# Redesigning a nanobody against a MerR family protein

Our target was a MerR HTH family regulatory protein from Bacteroidota, possibly just one domain of it: MESLEMIPADEFCLHHNIEISFIYSLRDSGLLEVVASEERLFVPIEQLAHLEKLARLHFNLNINLEGLETINHLLDKINEMQHHIVHLSNRLKRYEDMS

Our starting nanobody, numbered sequentially along its chain, was: QVQLQESGGGLVQAGGSLRLSCAASGSIDNIFYMGWYRQAPGKQRELVAAILSSGLTFYANSVKGRFTISRDNAANTVYLQMNSLKPEDTAVYYCNVILANLFLPPQRYWGQGTQVTVSS

This is the structural model for those sequences.
Amino acid sequence: MESLEMIPADEFCLHHNIEISFIYSLRDSGLLEVVASEERLFVPIEQLAHLEKLARLHFNLNINLEGLETINHLLDKINEMQHHIVHLSNRLKRYEDMS
Amino acid sequence: QVQLQESGGGLVQAGGSLRLSCAASGSIDNIFYMGWYRQAPGKQRELVAAILSSGLTFYANSVKGRFTISRDNAANTVYLQMNSLKPEDTAVYYCNVILANLFLPPQRYWGQGTQVTVSS
């Protein structure tokens, strides 16, 4: 189960014409979670969607690593706000049910 | 919100072929990952083959050269062509998809499964 959903980073990079050094840069910057095994780097399938997004922003829109860090931080903040909205909505529903 | 309809399973003799299909419907915006998994009685579910929206494919070692995965993005459908079937390929085969979401974690959906039985 563990390695079933792990994609070799080198195969992903080859298919998308991306240098593997980009993957290392994302890992070192904390933007991508990867797993090293037997001198190969693997990307969990859940991280591949994130990787594809970051690669598009970097290579197609010319956003540098610092820009990617900023975008990722802003997306994290948006996710936190969405969770807060759900929490407040649940609190409101609880009061309505108590009436 | 997403329904997966699997088809194409059945009983086949060893050395034969089957083609599985899985069509996704419902509130579908962007299917990043489509995959086939299988589970034999008393065994853990395992990945058989997967294909990304970009066309990149992955196969379990046990099926390389015999199985081929493909997808039709316009129809949101994934196919598994299974050739040179062996009795050890007997299992329930499950379709799996992952929707990409820009702001939320990826959402994974499973089909109900289709039985493949390979007789010797």
């Amino acid at each position: 189960m563990e390695s079933l959903e792990m994609i070799p980073a080198d195969e992903f990079c080859l298919h998308h014409n991306i240098e593997i050094s980009f993957i290392y840069s994302l890992r070192d910057s904390g933007l991508l979670e990867v797993v090293a095994s037997e001198e190969r780097l693997f990307v969990p399938i859940e991280q591949l969607a994130h990787l594809e997004k970051l690669a598009r922003l970097h290579f197609n829109l010319n956003i540098n690593l610092e820009g990617l860090e900023t975008i990722n931080h802003l997306l994290d903040k948006i996710n936190e706000m969405q969770h807060h909205i759900v929490h407040l909505s649940n609190r409101l529903k609880r009061y309505e049910d108590m009436s | 919100q997403v329904q997966l309809q699997e088809s194409g399973g059945g009983l086949v003799q060893a050395g034969g072929s089957l083609r599985l299909s899985c069509a996704a419907s419902g509130s579908i915006d962007n299917i990043f990952y489509m995959g086939w998994y299988r589970q034999a009685p008393g065994k853990q579910r395992e990945l058989v083959a997967a294909i990304l929206s970009s066309g990149l494919t992955f196969y379990a070692n046990s099926v390389k050269g015999r199985f081929t995965i493909s997808r039709d993005n316009a129809a949101n459908t994934v196919y598994l062509q299974m050739n040179s079937l062996k009795p050890e390929d007997t299992a329930v085969y499950y379709c799996n998809v992952i929707l990409a979401n820009l702001f939320l974690p990826p959402q994974r959906y499973w089909g109900q499964g289709t039985q493949v039985t390979v007789s010797s």

Every structure and outcome you will meet here came from computer prediction, and none was measured in an experiment.

## 1. F58H/L102E

Let's begin with two binder loops. Phe58 in CDR2 rested on target Ile7, while Leu102 in CDR3 lay against target Lys53 and hydrogen-bonded to it through the backbone. Replacing both was predicted to be neutral, so the starting nanobody remained the parent, the best design so far.

His58 covered target Ile7 and Pro8 and hydrogen-bonded to Glu11, and Glu102 formed a salt bridge with target Arg56. Binder Leu52 and Ser54 lost contacts, however, perhaps cancelling those gains.

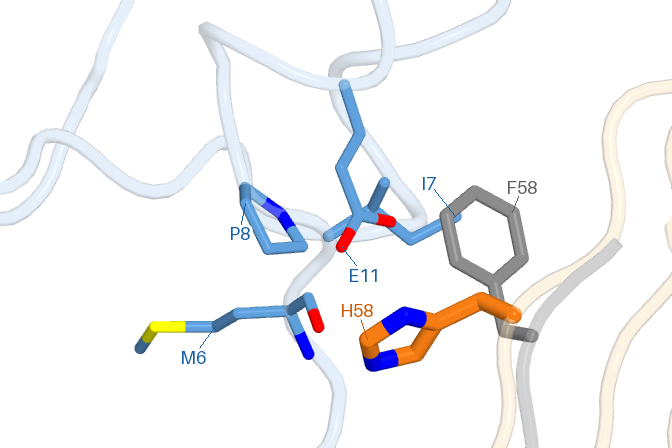
F58H beside target Ile7, Pro8 and Glu11, with the old side chain in gray, the new one in orange and target residues in blue. Here and below, any dashes link polar atoms that lie close in one sampled model; some don't hold up in repeat predictions, and the text doesn't count them.

## 2. S53Y/L102E

Here the same replacement of Leu102, the neighbor of target Lys53, was paired with one at binder Ser53, which only grazed target Glu52. The pair was predicted to be harmless, and the parent stayed.

Tyr53 found no lasting partner. Glu102 reached target Arg56 again but let go of Lys53, apparently an even trade.

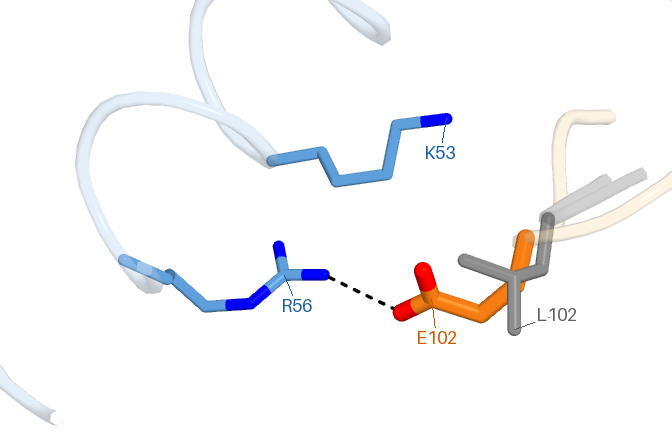
L102E with target Lys53 and Arg56.

## 3. F32Y/L56F

Binder Phe32, in CDR1, sat on target Leu48, Ala49 and Glu52, and Leu56, in CDR2, on target Phe12 and His15. With both replaced, predicted affinity was about level, and neither change was kept.

Tyr32 added hydrogen bonds to target Glu52 and the Leu48 backbone. Phe56 spread onto target Ile7, Glu11 and His16, while binder Ser54 lost its backbone bond to His15. Notice that a richer set of contacts did not guarantee a better prediction.

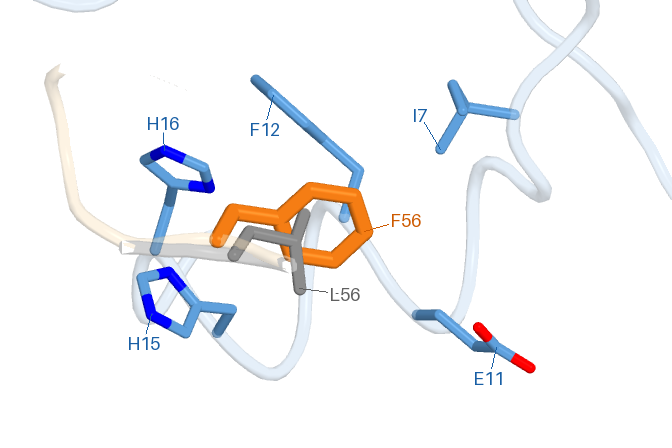
L56F among target Ile7, Glu11, Phe12, His15 and His16.

## 4. Y33L/A50L

Binder Tyr33 in CDR1 leaned on target Ile45, and Ala50 in CDR2 had no regular contact. Leucine at both positions was predicted to be helpful, and this design became the parent.

Leu33 only brushed target Ile45 and Leu48, but Leu50 now packed against Ile45. The longer nonpolar side chain at 50 may have covered that residue better, though the two replacements were never separated.

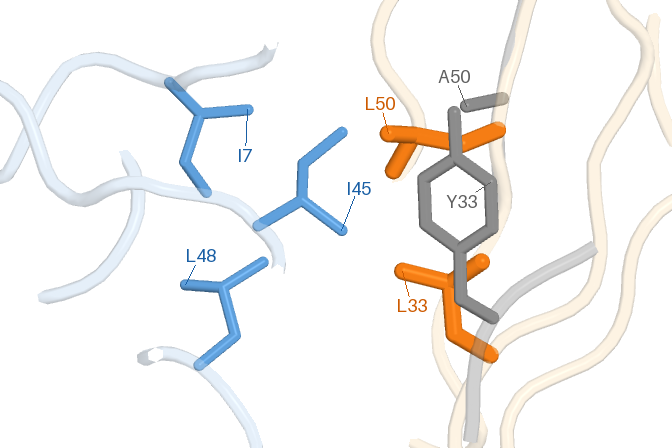
Y33L and A50L near target Ile7, Ile45 and Leu48.

## 5. L56P/F103L/P106G

In the new parent, Leu56 touched target Phe12 and His15, with a backbone hydrogen bond to the latter. In CDR3, Phe103 skimmed target Leu75 and Pro106 rested on Ala49. This design scored below the parent and was dropped.

The nanobody shifted. Pro56 lay on target His15 and His16, Leu103 made only glancing contacts, and Gly106 made no steady ones. Proline has no backbone NH and restricts a loop's shape, which may explain why binder Ser54 exchanged its bonds to both histidines for one to target Glu52.

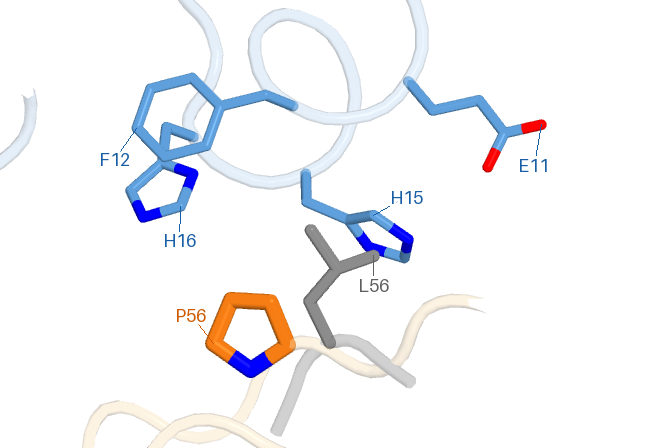
L56P with target Glu11, Phe12, His15 and His16.

## 6. S54H/F58I

Now take two CDR2 residues. Ser54 hydrogen-bonded to target His15 and His16, and Phe58 covered target Ile7, Pro8 and Glu11. Predicted affinity was much lower after the replacements, and we kept the parent.

The binder could not be placed reliably. Histidine might have crowded the serine's site, or branched isoleucine might have been a poor substitute for a flat ring, but both are guesses.

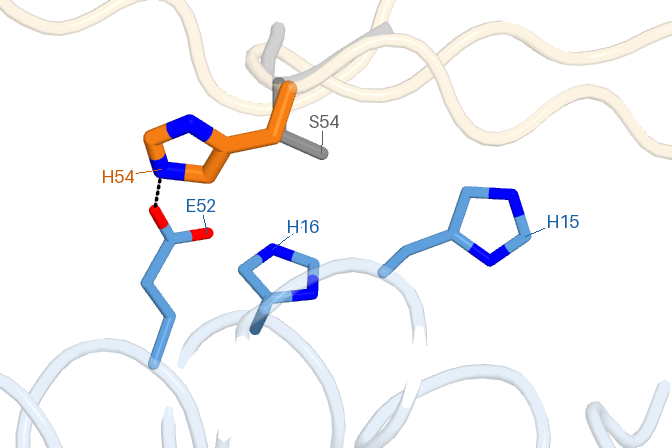
S54H near target His15, His16 and Glu52.

## 7. L56P/A100N/L102M

Proline again replaced Leu56, the partner of target Phe12 and His15. In CDR3, Ala100 had been lightly touching target Ala49, and Leu102 packing on Lys53 and Leu57. The design came out behind in the prediction and was set aside.

Asn100 remained marginal, and Met102 moved to target Leu75. The pose shifted, with the same CDR2 rearrangement as in design 5. That repetition points to the shared proline as the likely cause.

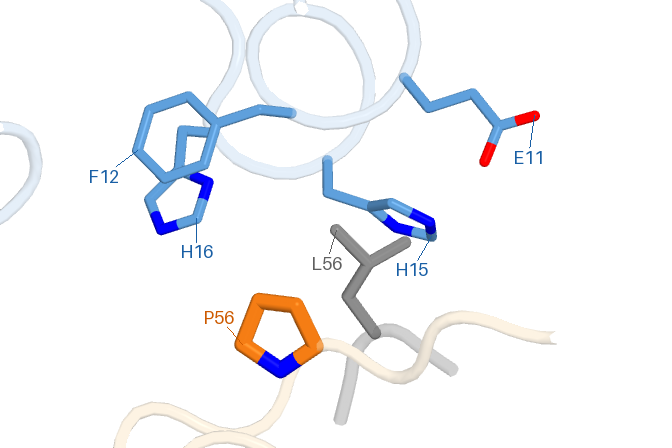
L56P alongside target Phe12, His15 and His16.

## 8. F32V/F58W

One binder ring shrank here and another grew: Phe32, over target Leu48, Ala49 and Glu52, and Phe58, over target Ile7, Pro8 and Glu11. Together the replacements were predicted to be deleterious, leaving the parent in place.

No dependable pose emerged. Valine may have been too short, or tryptophan too bulky, and we could not tell which mattered.

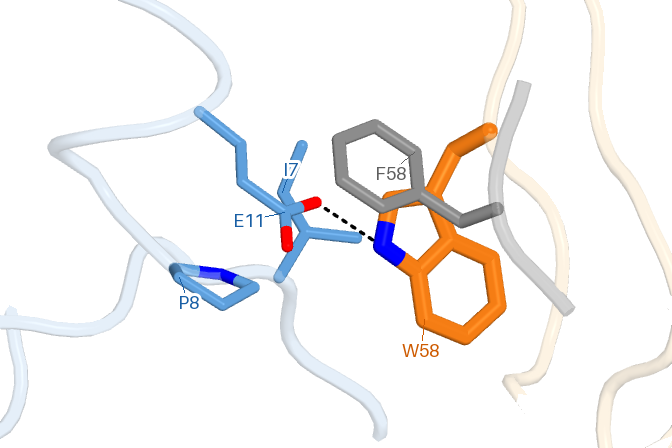
F58W beside target Ile7, Pro8 and Glu11.

## 9. L33R/L56V/F58Y

Binder Leu33 was just within reach of target Ile45 and Leu48. Leu56 held target Phe12 and His15, and Phe58 the patch around Ile7. This combination scored far below the parent and was discarded.

Again the binder's placement was uncertain. Arginine would have brought a charge near nonpolar residues, and valine would have shortened the reach at 56, but no single replacement could be blamed.

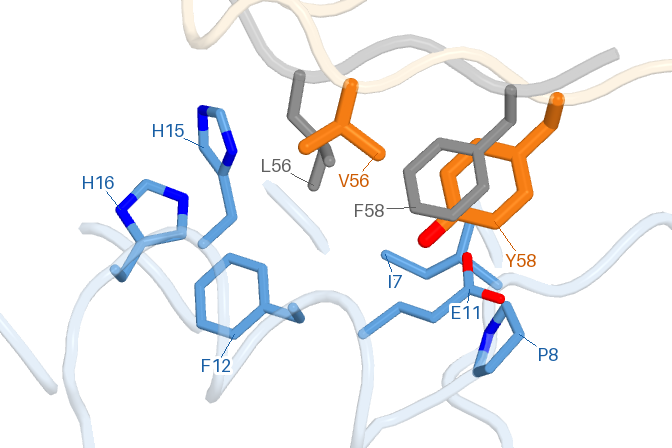
F58Y and L56V with target Ile7, Pro8, Glu11, Phe12 and His15.

## 10. L52T/L56F

Both of these CDR2 leucines touched target Phe12, and Leu56 also engaged His15. Predicted affinity was higher with the replacements, making this the new parent.

Phe56 spanned target Ile7, Glu11, Phe12 and His15 and retained the backbone bond to His15. Thr52 lay near target Glu52, to which binder Ser54 gained a hydrogen bond, although a few packing contacts elsewhere disappeared. Recall that Phe56 was part of a neutral pair in design 3. Its context probably mattered, with the smaller threonine perhaps making room for the ring.

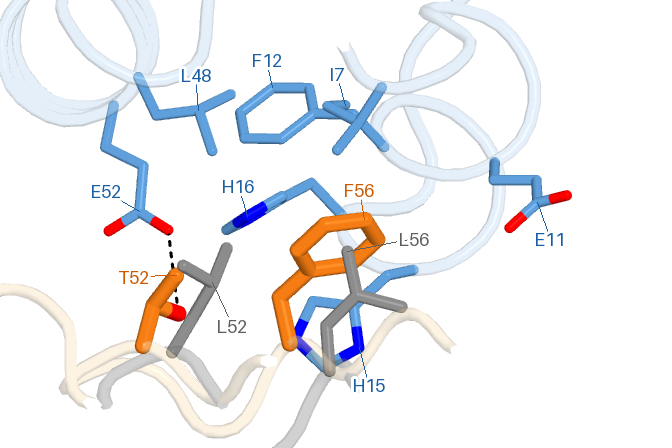
L56F and L52T near target Ile7, Glu11, Phe12, His15 and Glu52.

## 11. F56L/A100S

Next, binder Phe56, spread between target Ile7 and His15, went back to leucine, and Ala100, at the edge of target Ala49, became serine. This was predicted to be very harmful, and the parent stood.

Leu56 reached only target Phe12 and His15, without the backbone bond, and binder Ser54 switched from target Glu52 to His15. Ser100 made just faint contacts. Once position 52 was threonine, leucine probably left too much of this patch uncovered, although the serine may have contributed.

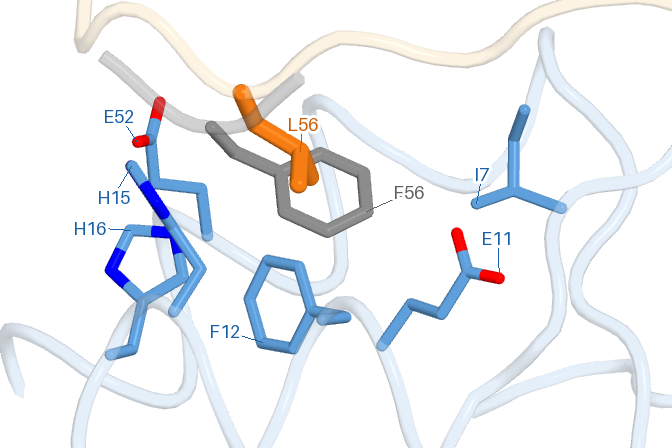
F56L among target Ile7, Glu11, Phe12 and His15.

## 12. L102E/L104Q/P106Q

These replacements all fell in CDR3. Leu102 rested on target Lys53, Leu104 had no stable partner, and Pro106 grazed target Glu46. The design came out ahead in the prediction and took over as parent.

Glu102 packed on target Lys53 and formed a salt bridge with it, while Gln104 brushed Asn79. Gln106 lay against target Glu46 and hydrogen-bonded to its backbone. Elsewhere, framework Lys64 paired with target Glu11, and binder Ser54 lost its backbone bond to His15. Polar side chains seemed to suit this charged surface, but since Glu102 had appeared in two neutral designs, the credit belonged to the set.

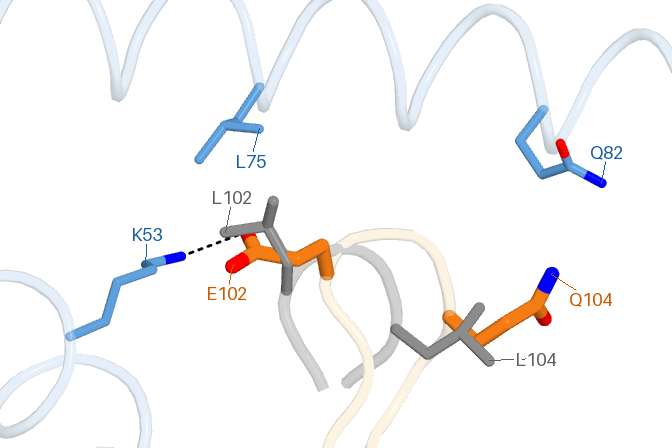
L102E and L104Q with target Lys53, Leu75 and Gln82.

## 13. N30D/F58H

Asn30 in CDR1 had no consistent target contact, whereas binder Phe58 still covered target Ile7, Pro8 and Glu11. Replacing them was predicted to be neutral, so the parent was unchanged.

Asp30 stayed out of the interface, and binder Glu102 gained a backbone bond to target Asn79. As in design 1, His58 packed on target Ile7 and Pro8 and hydrogen-bonded to Glu11. Its similarly sized ring appeared to be an adequate stand-in.

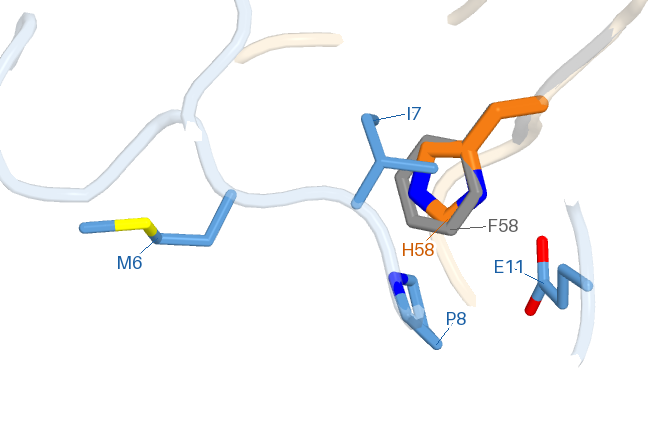
F58H next to target Ile7, Pro8 and Glu11.

## 14. F56Y/E102N

What about adding a hydroxyl to binder Phe56, which lay on target Ile7, Glu11, Phe12 and His15, while removing the charge of Glu102, the partner of target Lys53? Predicted affinity was lower, and neither replacement was retained.

Tyr56 kept most of its contacts, but both it and binder Phe58 lost their packing on target Glu11. Asn102 hardly reached Lys53. The missing salt bridge and the looser packing were both plausible costs.

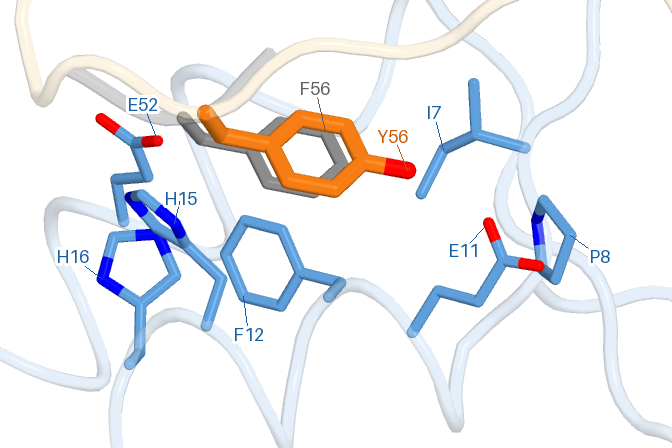
F56Y with target Ile7, Glu11, Phe12 and His15.

## 15. T52N/G55S

In this parent, binder Thr52 hydrogen-bonded to target Glu52, and Gly55 sat at the fringe of target His15. These modest-looking replacements were predicted to be strongly deleterious and were not kept.

Asn52 and Ser55 made the same contacts as their predecessors, though binder Glu102 lost its salt bridge to target Lys53. The contacts hardly explained so large a drop. Possibly the CDR2 turn depended on a backbone shape that glycine adopts easily.

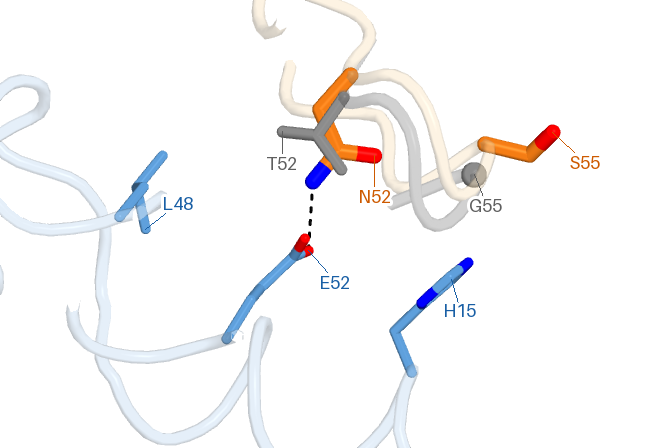
T52N and G55S near target His15, Leu48 and Glu52.

## 16. F56Y/F58S

Between them, these two binder phenylalanines covered target Ile7, Pro8, Glu11, Phe12 and His15. The design came out far behind in the prediction, and the parent held.

Tyr56 picked up target His16 but lost Glu11 and the backbone bond to His15. Ser58 scarcely touched Ile7 and Pro8, and binder Glu102 lost its salt bridge. The drop exceeded that in design 14, which also carried Tyr56, suggesting that removing the ring at 58 was costly.

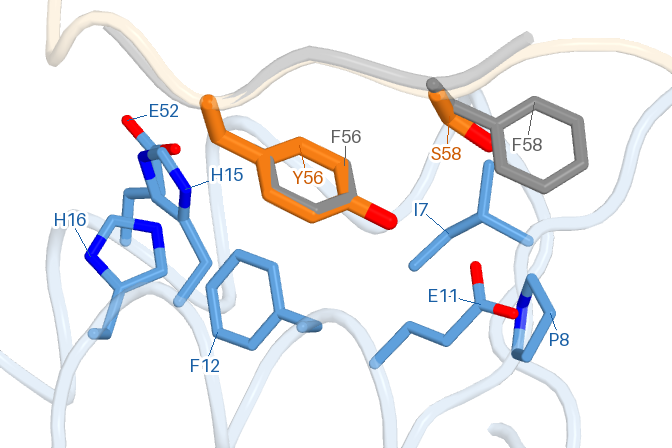
F56Y and F58S with target Ile7, Pro8, Glu11, Phe12 and His15.

## 17. F56N/R108V

Binder Phe56 lay on the patch around target Phe12, and Arg108 in CDR3 formed a salt bridge with Glu5, in a target loop. Replacing both gave a much lower predicted affinity, so the parent remained.

The prediction settled on no trustworthy pose. Asparagine could hardly have matched the ring's coverage, and valine could not pair with a glutamate, so either loss may have been responsible.

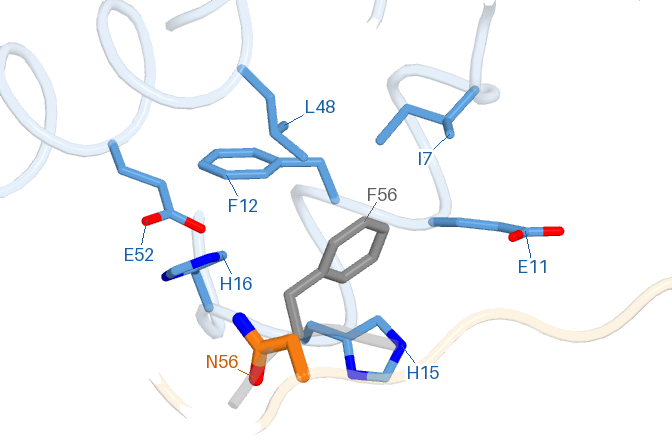
F56N among target Ile7, Glu11, Phe12, His15 and His16.

## 18. F32K/F56Q

Here binder Phe32, on target Leu48, Ala49 and Glu52, and Phe56, on the Phe12 patch, both gave way to flexible polar residues. The result scored far below the parent and was rejected.

There was no reliable complex to inspect. Presumably lysine and glutamine offered too little to surfaces that had been covered by aromatic rings.

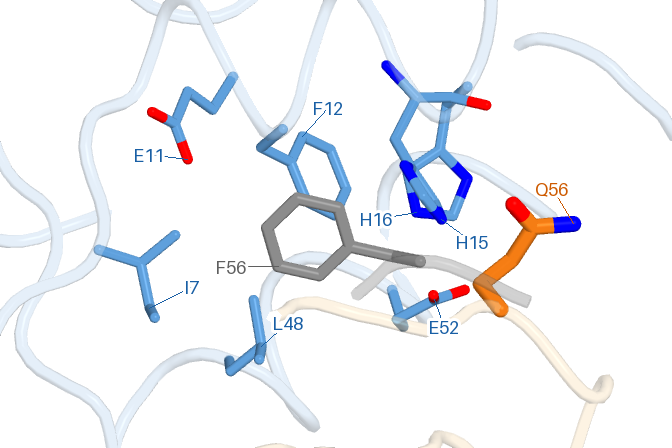
F56Q with target Ile7, Glu11, Phe12, His15 and His16.

## 19. G55Y/F56N/F103L

Binder Gly55 bordered target His15, Phe56 covered the Phe12 patch, and Phe103 rested on target Ile78. The combination was predicted to be very harmful and was not carried forward.

Tyr55 found no steady contact. Asn56 left its patch to hydrogen-bond with target His16 and Glu52, and binder Phe58 lost Pro8 and Glu11. Leu103 merely skimmed target Asn79 and Gln82. The new hydrogen bonds apparently could not make up for so much lost packing.

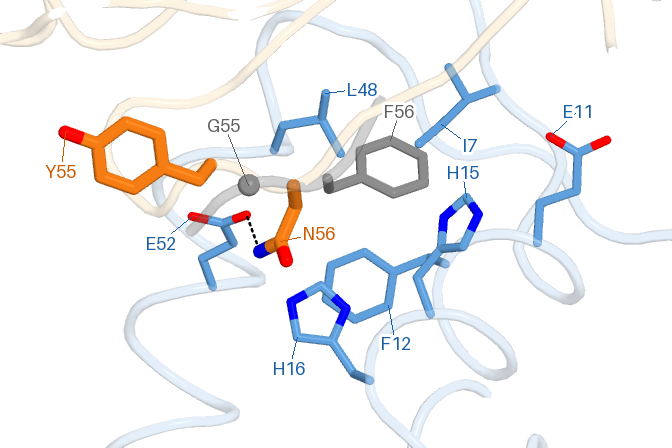
F56N and G55Y near target Phe12, His15, His16 and Glu52.

## What this target wants from a binder

The best design overall was design 12, carrying Y33L/A50L/L52T/L56F/L102E/L104Q/P106Q. It scored far above the starting nanobody in the prediction, with a moderately confident interface.

Its sequence was: QVQLQESGGGLVQAGGSLRLSCAASGSIDNIFLMGWYRQAPGKQRELVALITSSGFTFYANSVKGRFTISRDNAANTVYLQMNSLKPEDTAVYYCNVILANEFQPQQRYWGQGTQVTVSS

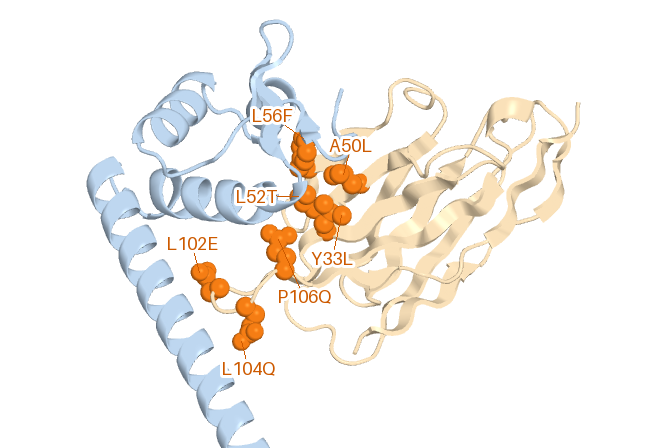
The whole final complex, with the target in pale blue, the binder in pale orange and side chains that differ from the start as orange spheres.

So what should you take away? The predictions favored two rings in CDR2: Phe56 over target Ile7, Glu11, Phe12 and His15, and phenylalanine or histidine at 58 over Ile7 and Pro8. Further nonpolar contacts came from binder Leu50 on target Ile7 and Ile45, binder Phe32 on target Leu48, Ala49 and Glu52, and binder Phe103 on target Ile78. Tyrosine also appeared tolerable at 32.

Around that packing, they favored complementary polar groups. Binder Thr52 and Ser54 offered small hydroxyl side chains to target Glu52, and binder Gln106 bonded to the backbone of target Glu46. Binder Glu102 paired with target Lys53, binder Lys64 with target Glu11, and binder Arg108 and Tyr37 with target Glu5.

The predictions argued against proline, smaller or more polar residues in place of Phe56, against removing the rings at 32 and 58 or enlarging the one at 58, and against adding bulk at 54 or 55. Every replacement was tried in company, so treat these as computed patterns rather than proven effects of single residues.